# Minibinder designs against a 4'-phosphopantetheinyl transferase

The target was a 4'-phosphopantetheinyl transferase superfamily protein from a Chlorobiaceae bacterium.

Target sequence: MMKIQSIEHGQVHVWTLDLDKSSLNNNCGESLLSGDEIMRADRFRLSLHREMFVRRHVYLRLLLASYLEVDAGNIRFAYGIYGKPRIVGTTEFHFSLSHAENMMMVAFTMHGKVGLDFVSQSHQIDPEGIPGLIFSAGENEAYAALSALERRAAFFRIWARKEAFIKALGKSIALHSKSFSVSVLPGKLSGQIFDYGPEKISLCDIDAPKGFFAALAAEGTDWTVSAFSEQNIETGIC

Starting binder: MLTKKQKKKLIKLIKDLIEEYKEREKNGEKLDYPLNPPKVILYFQDNPDKIPKKDSMEELNKDVRQS

Folding the sequences together gives this model.
Amino acid sequence: MMKIQSIEHGQVHVWTLDLDKSSLNNNCGESLLSGDEIMRADRFRLSLHREMFVRRHVYLRLLLASYLEVDAGNIRFAYGIYGKPRIVGTTEFHFSLSHAENMMMVAFTMHGKVGLDFVSQSHQIDPEGIPGLIFSAGENEAYAALSALERRAAFFRIWARKEAFIKALGKSIALHSKSFSVSVLPGKLSGQIFDYGPEKISLCDIDAPKGFFAALAAEGTDWTVSAFSEQNIETGIC
Amino acid sequence: MLTKKQKKKLIKLIKDLIEEYKEREKNGEKLDYPLNPPKVILYFQDNPDKIPKKDSMEELNKDVRQS
Repeated sequence: MMKIQSIEHGQVHVWTLDLDKSSLNNNCGESLLSGDEIMRADRFRLSLHREMFVRRHVYLRLLLASYLEVDAGNIRFAYGIYGKPRIVGTTEFHFSLSHAENMMMVAFTMHGKVGLDFVSQSHQIDPEGIPGLIFSAGENEAYAALSALERRAAFFRIWARKEAFIKALGKSIALHSKSFSVSVLPGKLSGQIFDYGPEKISLCDIDAPKGFFAALAAEGTDWTVSAFSEQNIETGIC
Repeated sequence: MLTKKQKKKLIKLIKDLIEEYKEREKNGEKLDYPLNPPKVILYFQDNPDKIPKKDSMEELNKDVRQS
């Protein structure tokens, strides 16, 4: 049983978990998943990807249960038009899940839209051609003005920022990311404010494990981040 | 690593799929597994022998994109 968690209005809780350090074995906790989640897991062609999906969703359910004080297996999800999950039966509790390599991050709020994304910089990626697919015209202009050395770090930074914002909106980066611009500048983004309908959304960089960039977008302009990790999870679950 | 030729082919397949997703969105279809171009490219950078033909790219996107 996980420790009961509490969260207040104006807080965003961000959990960072290393799934290789999980106390869950590969099949422990899979019975918590819904039939829909099992069907989604079974679509993976690679068994490692299935195992990591199961681990992520078991941990997601355990964390959600600790905040909502319900049985983890009884949590029901609904999905927006572009696949963003939400919890059935609550309108105030929001979350955003992201994963890369063996890591997962999840953000929780009690007060509106939230989007979180983090990206690994450990790959030897050549970003050529990708900005044309997802960056706005203004972002591409600013990106092209950077030196070749600067562009590589900027690519991951811009990507994480854009994903966080578009995920807060529940939209698709492939279809909708060119309609807005995030800062391309180096240095930690401490708050970029967007007027999006009746509410403002603030976008900032957040702390991430070494080798990753992470960004968070959430409704409001004065929220704060509280960070959590495996050390905040009680052992013996399963 | 992808070769220049493999990457150019992959980007073209992704562009074609984006256009199909735009048409499906225009027709009111639910897009449960929206395309994530950088994640798809990163997946095939690690798995260059698995780059599919256009007709099967949507199914691979579902495998890569699921959270």

All structures and binding effects below, however plausible, were computed rather than measured.

## 1. L31S/L60K/Q66K

With L31S/L60K/Q66K, predicted binding weakened relative to the starting design, the first reference. Binder loop residue Leu31 had made a backbone hydrogen bond to target Ile81 and rested against Tyr82, while binder Leu60 and Gln66 had met target Arg45 and Phe44, respectively. None of the replacements held a lasting contact, and the pose shifted. The new lysines may have been unwelcome near target arginines.

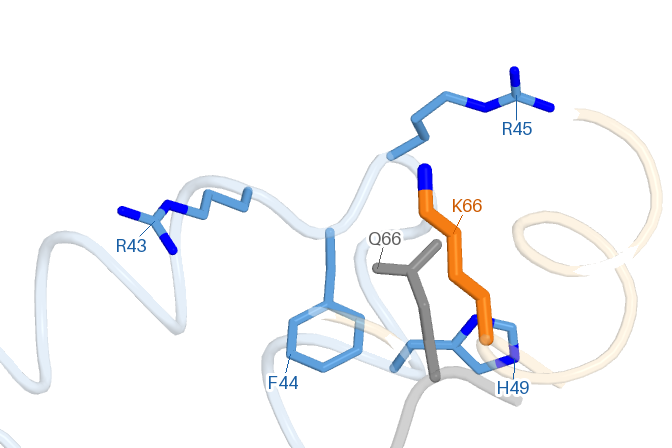
Q66K near target Arg43, Phe44, Arg45 and His49, with the old side chain gray, the new one orange and target residues blue. Throughout, dashed lines are the polar contacts of just the one model drawn; the text follows the consensus of the predictions, so the two can differ.

## 2. D32T/Q45F/K62L

In the models, D32T/Q45F/K62L appeared to compromise binding. In binder helix 2, Phe45 reached target Ile130, Phe155 and Phe156 but could not keep glutamine's hydrogen bond to the target Gln124 backbone. Binder Thr32 met target Tyr79 and Gly83, and position 62 moved from target Arg43 to Arg45. The pose shifted, perhaps offsetting the added hydrophobic contact.

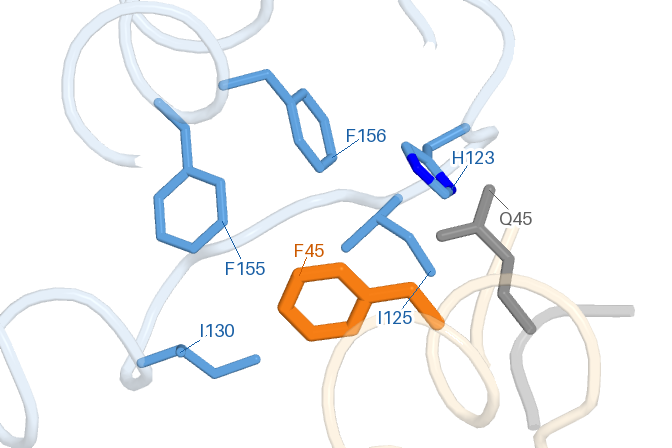
Q45F with target His123, Ile125, Ile130, Phe155 and Phe156.

## 3. K7L/N61K/R65D

K7L/N61K/R65D was predicted to render the binder more potent at binding the target, and this design became the reference. In the binder's tail, Arg65 had lacked a stable partner, whereas Asp65 formed a salt bridge with target Arg56 and lay against Phe44 and His99. Reversing the charge beside this basic patch plausibly helped. The gain came even though binder Leu7 gave up lysine's salt bridge to target Asp126 and binder Lys61 sat near the like-charged target Arg43.

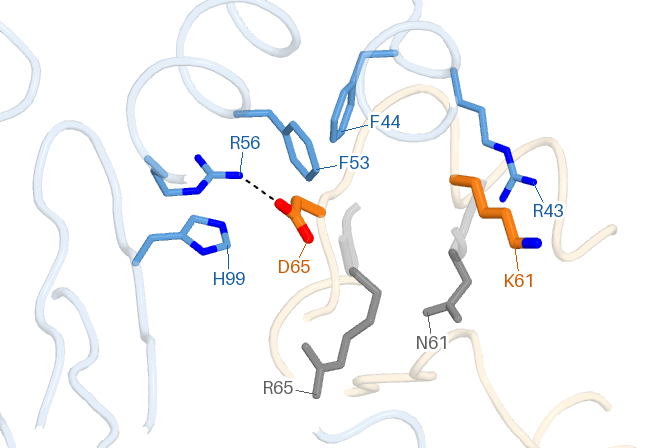
R65D and N61K with target Arg43, Phe44, Phe53, Arg56 and His99.

## 4. P37L/P38F/K62P

With P37L/P38F/K62P, predicted binding fell below that of the reference. In binder helix 2, Leu37 added contact with target Trp159, and Phe38 reached target Val119, Phe155 and Phe156. However, binder Pro62, which has no amide hydrogen, lost the backbone hydrogen bond to target Arg45, and binder Asn36 lost its bond to target Glu163. These losses may have outweighed the new packing.

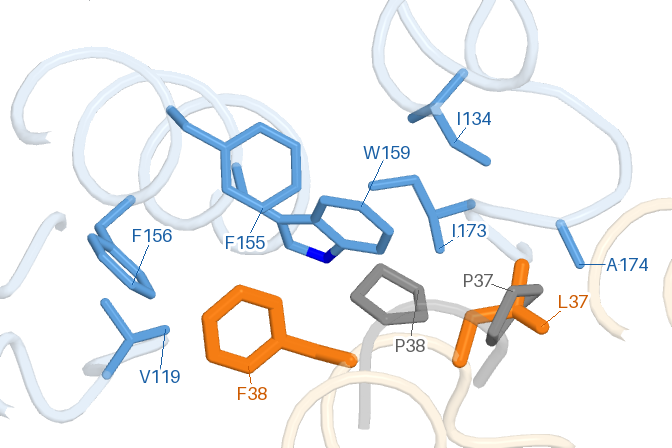
P38F and P37L with target Val119, Ile134, Phe155, Phe156, Trp159, Ile173 and Ala174.

## 5. E29R/Q45W/K62Y

E29R/Q45W/K62Y appeared to compromise modelled binding severely. Binder position 29 stayed off the interface, and binder Tyr62 kept the backbone bond to target Arg45. Binder Trp45 pressed against target His123, Ile125 and Pro127, where glutamine had made only glancing contact. Its bulk may have driven the accompanying pose shift, in which binder Glu25 lost its hydrogen bond to target His176.

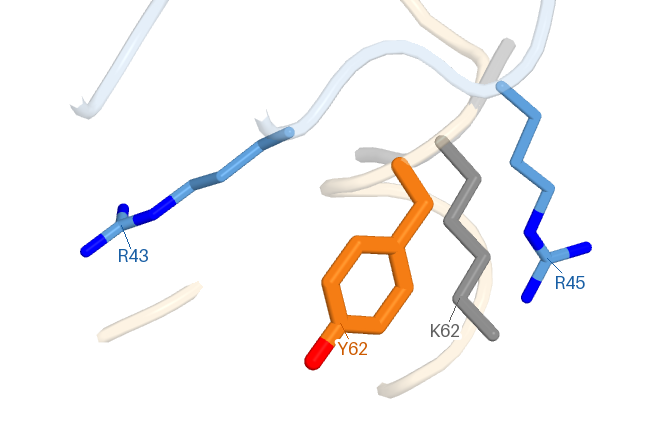
K62Y with target Arg43 and Arg45.

## 6. L7I/K22N/P37M

L7I/K22N/P37M was predicted to make the binder far less potent. In the reference, binder Leu7 had grazed target Glu128, binder Lys22 had lain against target Leu175, and binder Pro37 against target Ala174. The new design could not be placed reliably, so contacts could not explain the loss.

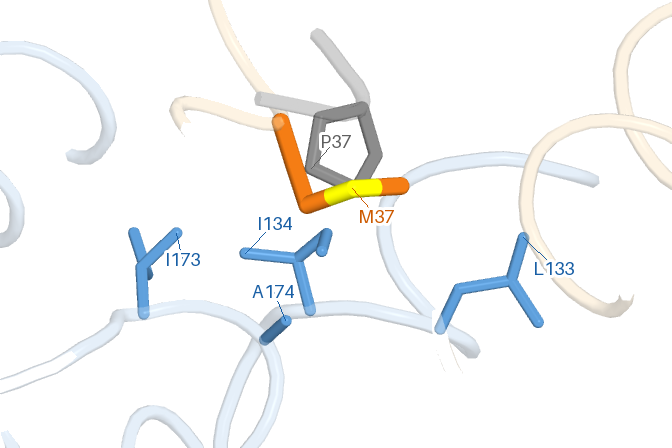
P37M with target Leu133, Ile134, Ile173 and Ala174.

## 7. Y43K/Q45M/D63G

With Y43K/Q45M/D63G, predicted binding weakened greatly. Binder Lys43 lost tyrosine's contact with target His49, and binder Gly63 lost aspartate's salt bridge to target Arg45 and its backbone hydrogen bond to His49. Glycine may also have loosened helix 3. New contacts from binder Met45 to target His123 and Ile125 evidently did not compensate.

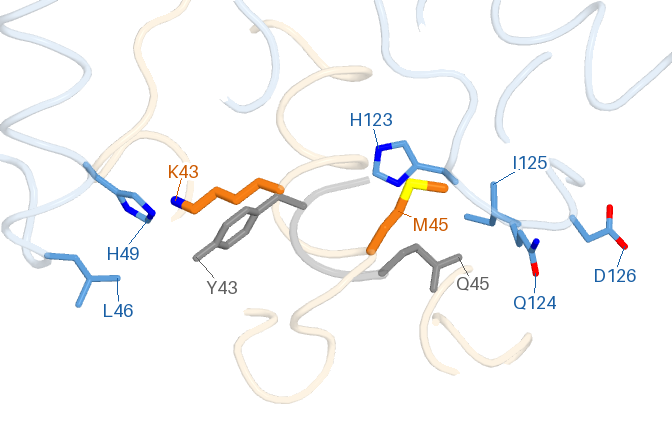
Q45M and Y43K with target Leu46, His49, His123, Gln124, Ile125 and Asp126.

## 8. L31I/L35P/D46E

In the models, L31I/L35P/D46E appeared to impair binding. Binder Ile31 lost leucine's hold on target Ile81 and Tyr82, and binder Pro35 only brushed target Ala174. Binder Glu46 did not retain aspartate's hydrogen bond to target His123. Even the conservative edits thus seemed to disturb the local fit.

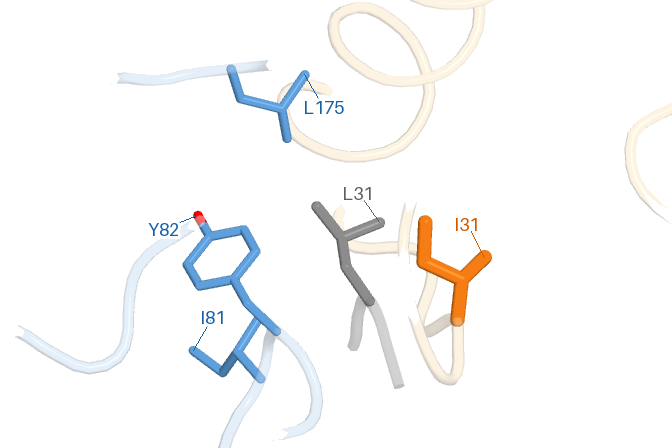
L31I with target Ile81, Tyr82 and Leu175.

## 9. Q45H/K62E/D65W

Q45H/K62E/D65W was predicted to leave the binder less potent. Binder Trp65 lost the salt bridge to target Arg56 and the packing against Phe44 and His99, consistent with a need for an acid there. Binder Glu62 met target Arg43 but, despite its complementary charge, formed no salt bridge and lost the backbone bond to Arg45. Binder His45 touched target Ile125.

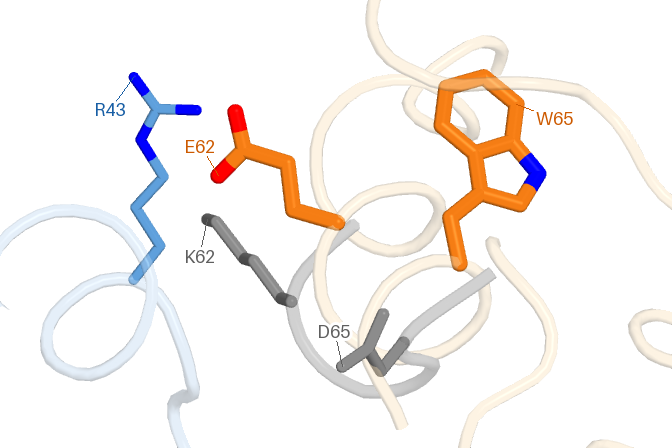
K62E and D65W with target Arg43.

## 10. I11L/L31A/N36D

With I11L/L31A/N36D, predicted binding weakened relative to the reference. Binder Asn36 had hydrogen-bonded to target Glu163, whereas Asp36 set a negative charge beside it, which was probably repulsive. Binder Ala31 lost hold of target Ile81 and Tyr82. The pose shifted, and binder position 11 moved from target Gly129 to Pro127.

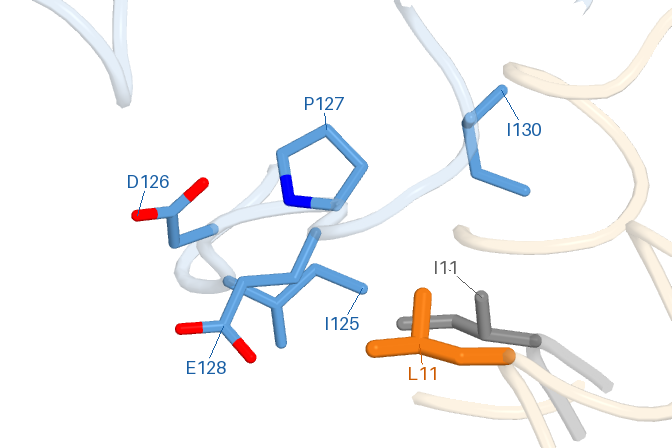
I11L with target Ile125, Asp126, Pro127, Glu128 and Ile130.

## 11. D16E/P38F/D55V

In the models, D16E/P38F/D55V appeared to boost binding, and this design became the reference. Binder Pro38 had touched target Ile130, Ile134 and Trp159; Phe38 kept Trp159 and extended to Val119, Phe155 and Phe156, a hydrophobic pocket suited to an aromatic ring. Binder positions 16 and 55 had no lasting target contact before or after. P38F was therefore the likeliest contributor, although it was never tested alone and had fared differently alongside the other edits of design 4.

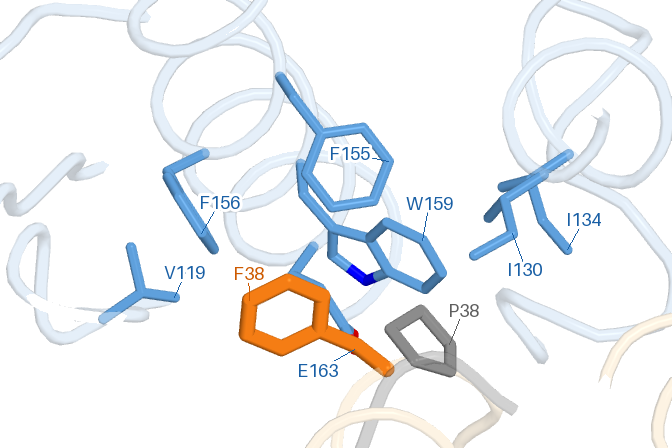
P38F with target Val119, Ile130, Ile134, Phe155, Phe156, Trp159 and Glu163.

## 12. I14P/L31M/K39H

I14P/L31M/K39H was predicted to render the binder much less potent, and no trustworthy pose emerged. In the reference, binder Ile14 had contacted target Leu133, binder Leu31 had met target Tyr82, and binder Lys39 had hydrogen-bonded to the target His99 backbone. A proline within helix 1 may have disrupted the fold.

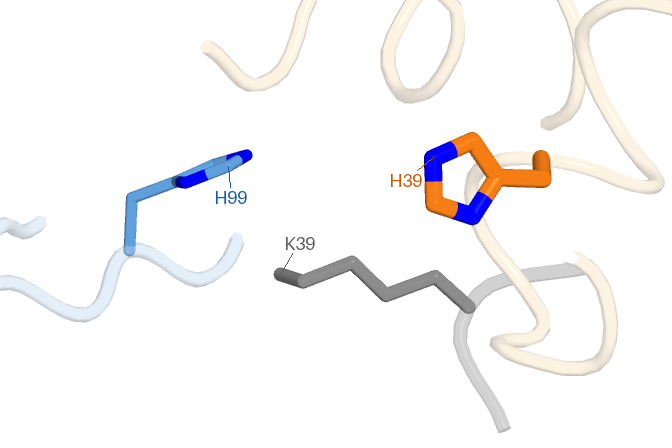
K39H, overlaid on the earlier pose, with target His99.

## 13. I11F/E59Q/K62L

With I11F/E59Q/K62L, predicted binding declined. Neutral Gln59 in binder helix 3 lost glutamate's salt bridge to target Arg45, and binder Phe11 exchanged target Leu133 for Ile130. Binder Leu62 kept the backbone bond to target Arg45 and removed a like-charge pairing, but this apparently did not make up the difference.

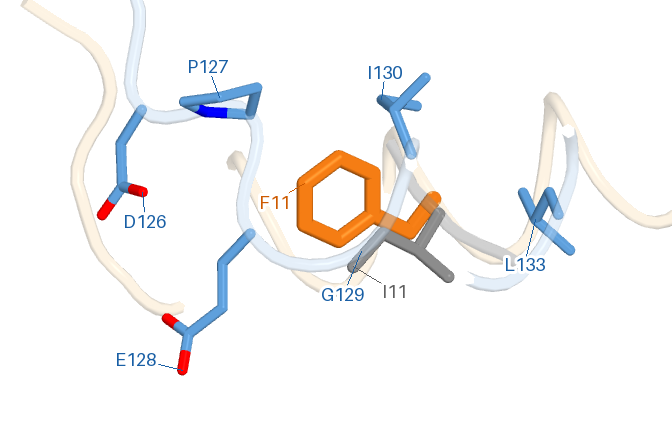
I11F with target Asp126, Pro127, Glu128, Gly129, Ile130 and Leu133.

## 14. Y33F/L42V/D65Y

Y33F/L42V/D65Y appeared to compromise modelled binding. Binder position 33 remained off the interface, and binder Val42 preserved contact with target His123. Binder Tyr65 only skimmed target Phe44, losing the Arg56 salt bridge and the packing against Phe53 and His99. As in design 9, an aromatic ring seemed a poor substitute for aspartate.

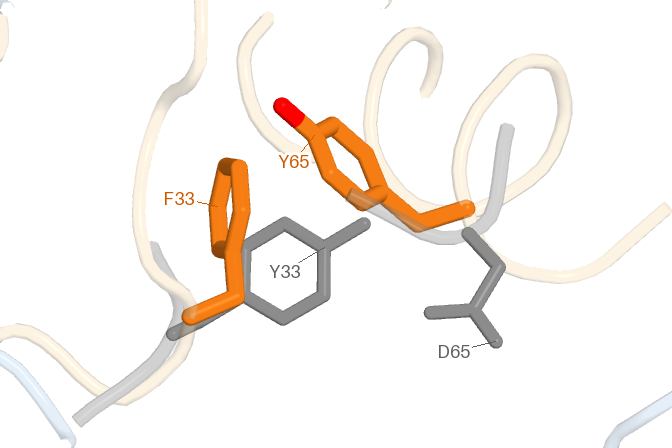
D65Y and Y33F, with no target residue close enough to be drawn.

## 15. L7A/Y33W/K62Y

L7A/Y33W/K62Y was predicted to make the binder less potent. Binder Leu7 had come to rest against target Glu128 and Ile130, which alanine was probably too short to reach. Binder Trp33 found no partner. Binder Tyr62 added contact with target Arg43, but the salt bridge from binder Glu59 to target Arg45 disappeared.

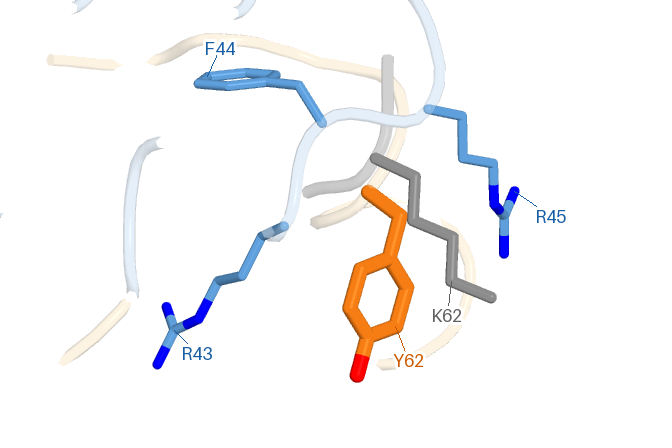
K62Y with target Arg43, Phe44 and Arg45.

## 16. K22D/E25V/K30R

With K22D/E25V/K30R, predicted binding was essentially unchanged, and the reference was retained. Binder Asp22 still touched target Leu175, while binder Val25 stayed against target Tyr82 without glutamate's hydrogen bond. Binder Arg30 gained a hydrogen bond to the target Tyr79 backbone, and binder Asp32 a salt bridge to target Arg43. Gains and losses may have cancelled.

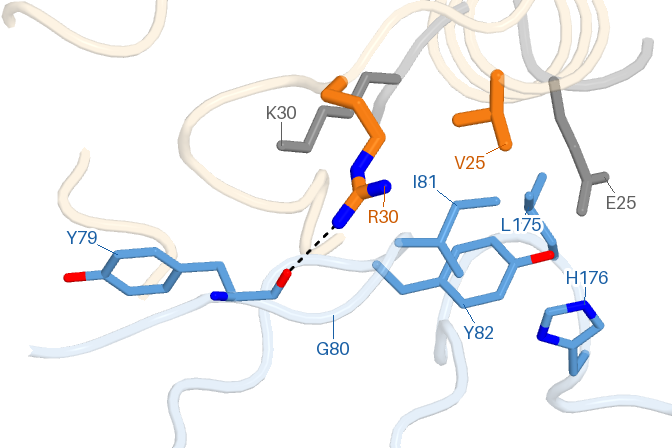
E25V and K30R with target Tyr79, Gly80, Ile81, Tyr82, Leu175 and His176.

## 17. I11V/L35F/P37M

In the models, I11V/L35F/P37M appeared to weaken binding. The shorter binder Val11 lost target Leu133, and binder Phe35 gained nothing beyond leucine's contact with target Ala174. Binder Met37 additionally reached target Ile173, but neighboring binder Asn36 lost its hydrogen bond to target Glu163, as in design 4. Proline may have helped to position the start of helix 2.

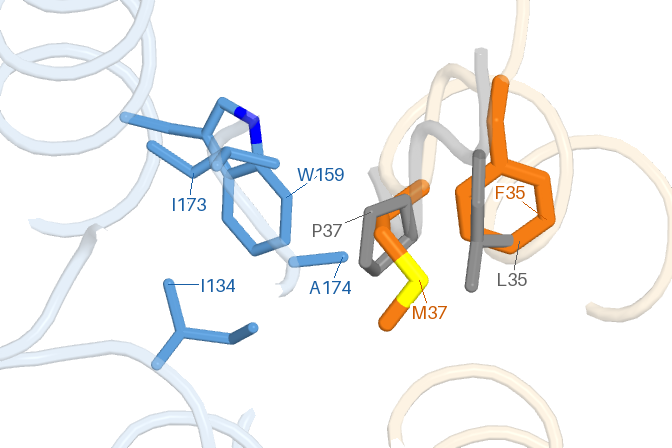
P37M and L35F with target Ile134, Trp159, Ile173 and Ala174.

## Final design and target preferences

Design 11 was the best overall, carrying K7L/N61K/R65D and D16E/P38F/D55V. It was predicted to bind far better than the starting design, with a confidently modelled interface.

Final binder: MLTKKQLKKLIKLIKELIEEYKEREKNGEKLDYPLNPFKVILYFQDNPDKIPKKVSMEELKKDVDQS

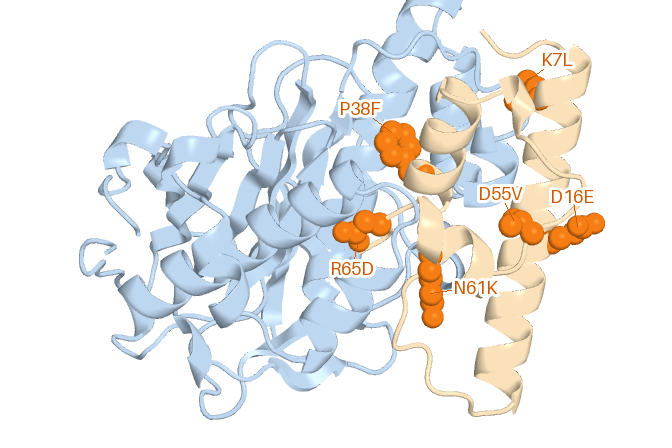
The final complex, with the target pale blue, the binder pale orange and side chains that differ from the start as orange spheres.

Because edits always came in groups, single-position preferences remained inferences. The predictions favored a hydrophobic center, with binder Phe38 in the target pocket of Val119, Phe155, Phe156 and Trp159. Beside it, they favored binder Pro37 and a neutral hydrogen-bonding Asn36 facing target Glu163. Aliphatic binder residues Leu7, Ile11 and Ile14 covered the target surface from Glu128 to Leu133, and binder Leu31 and Leu35 met target Tyr82 and Ala174. At the target's basic patch, the models favored acids: binder Glu59 and Asp63 for target Arg45, and binder Asp65 for target Arg56.

The predictions argued against an acid at binder position 36, aromatics at 65, larger residues at 37 and proline within helix 1. Every design that replaced binder Leu31, Gln45 or Lys62 was also predicted to bind less well, even when it added hydrophobic contact.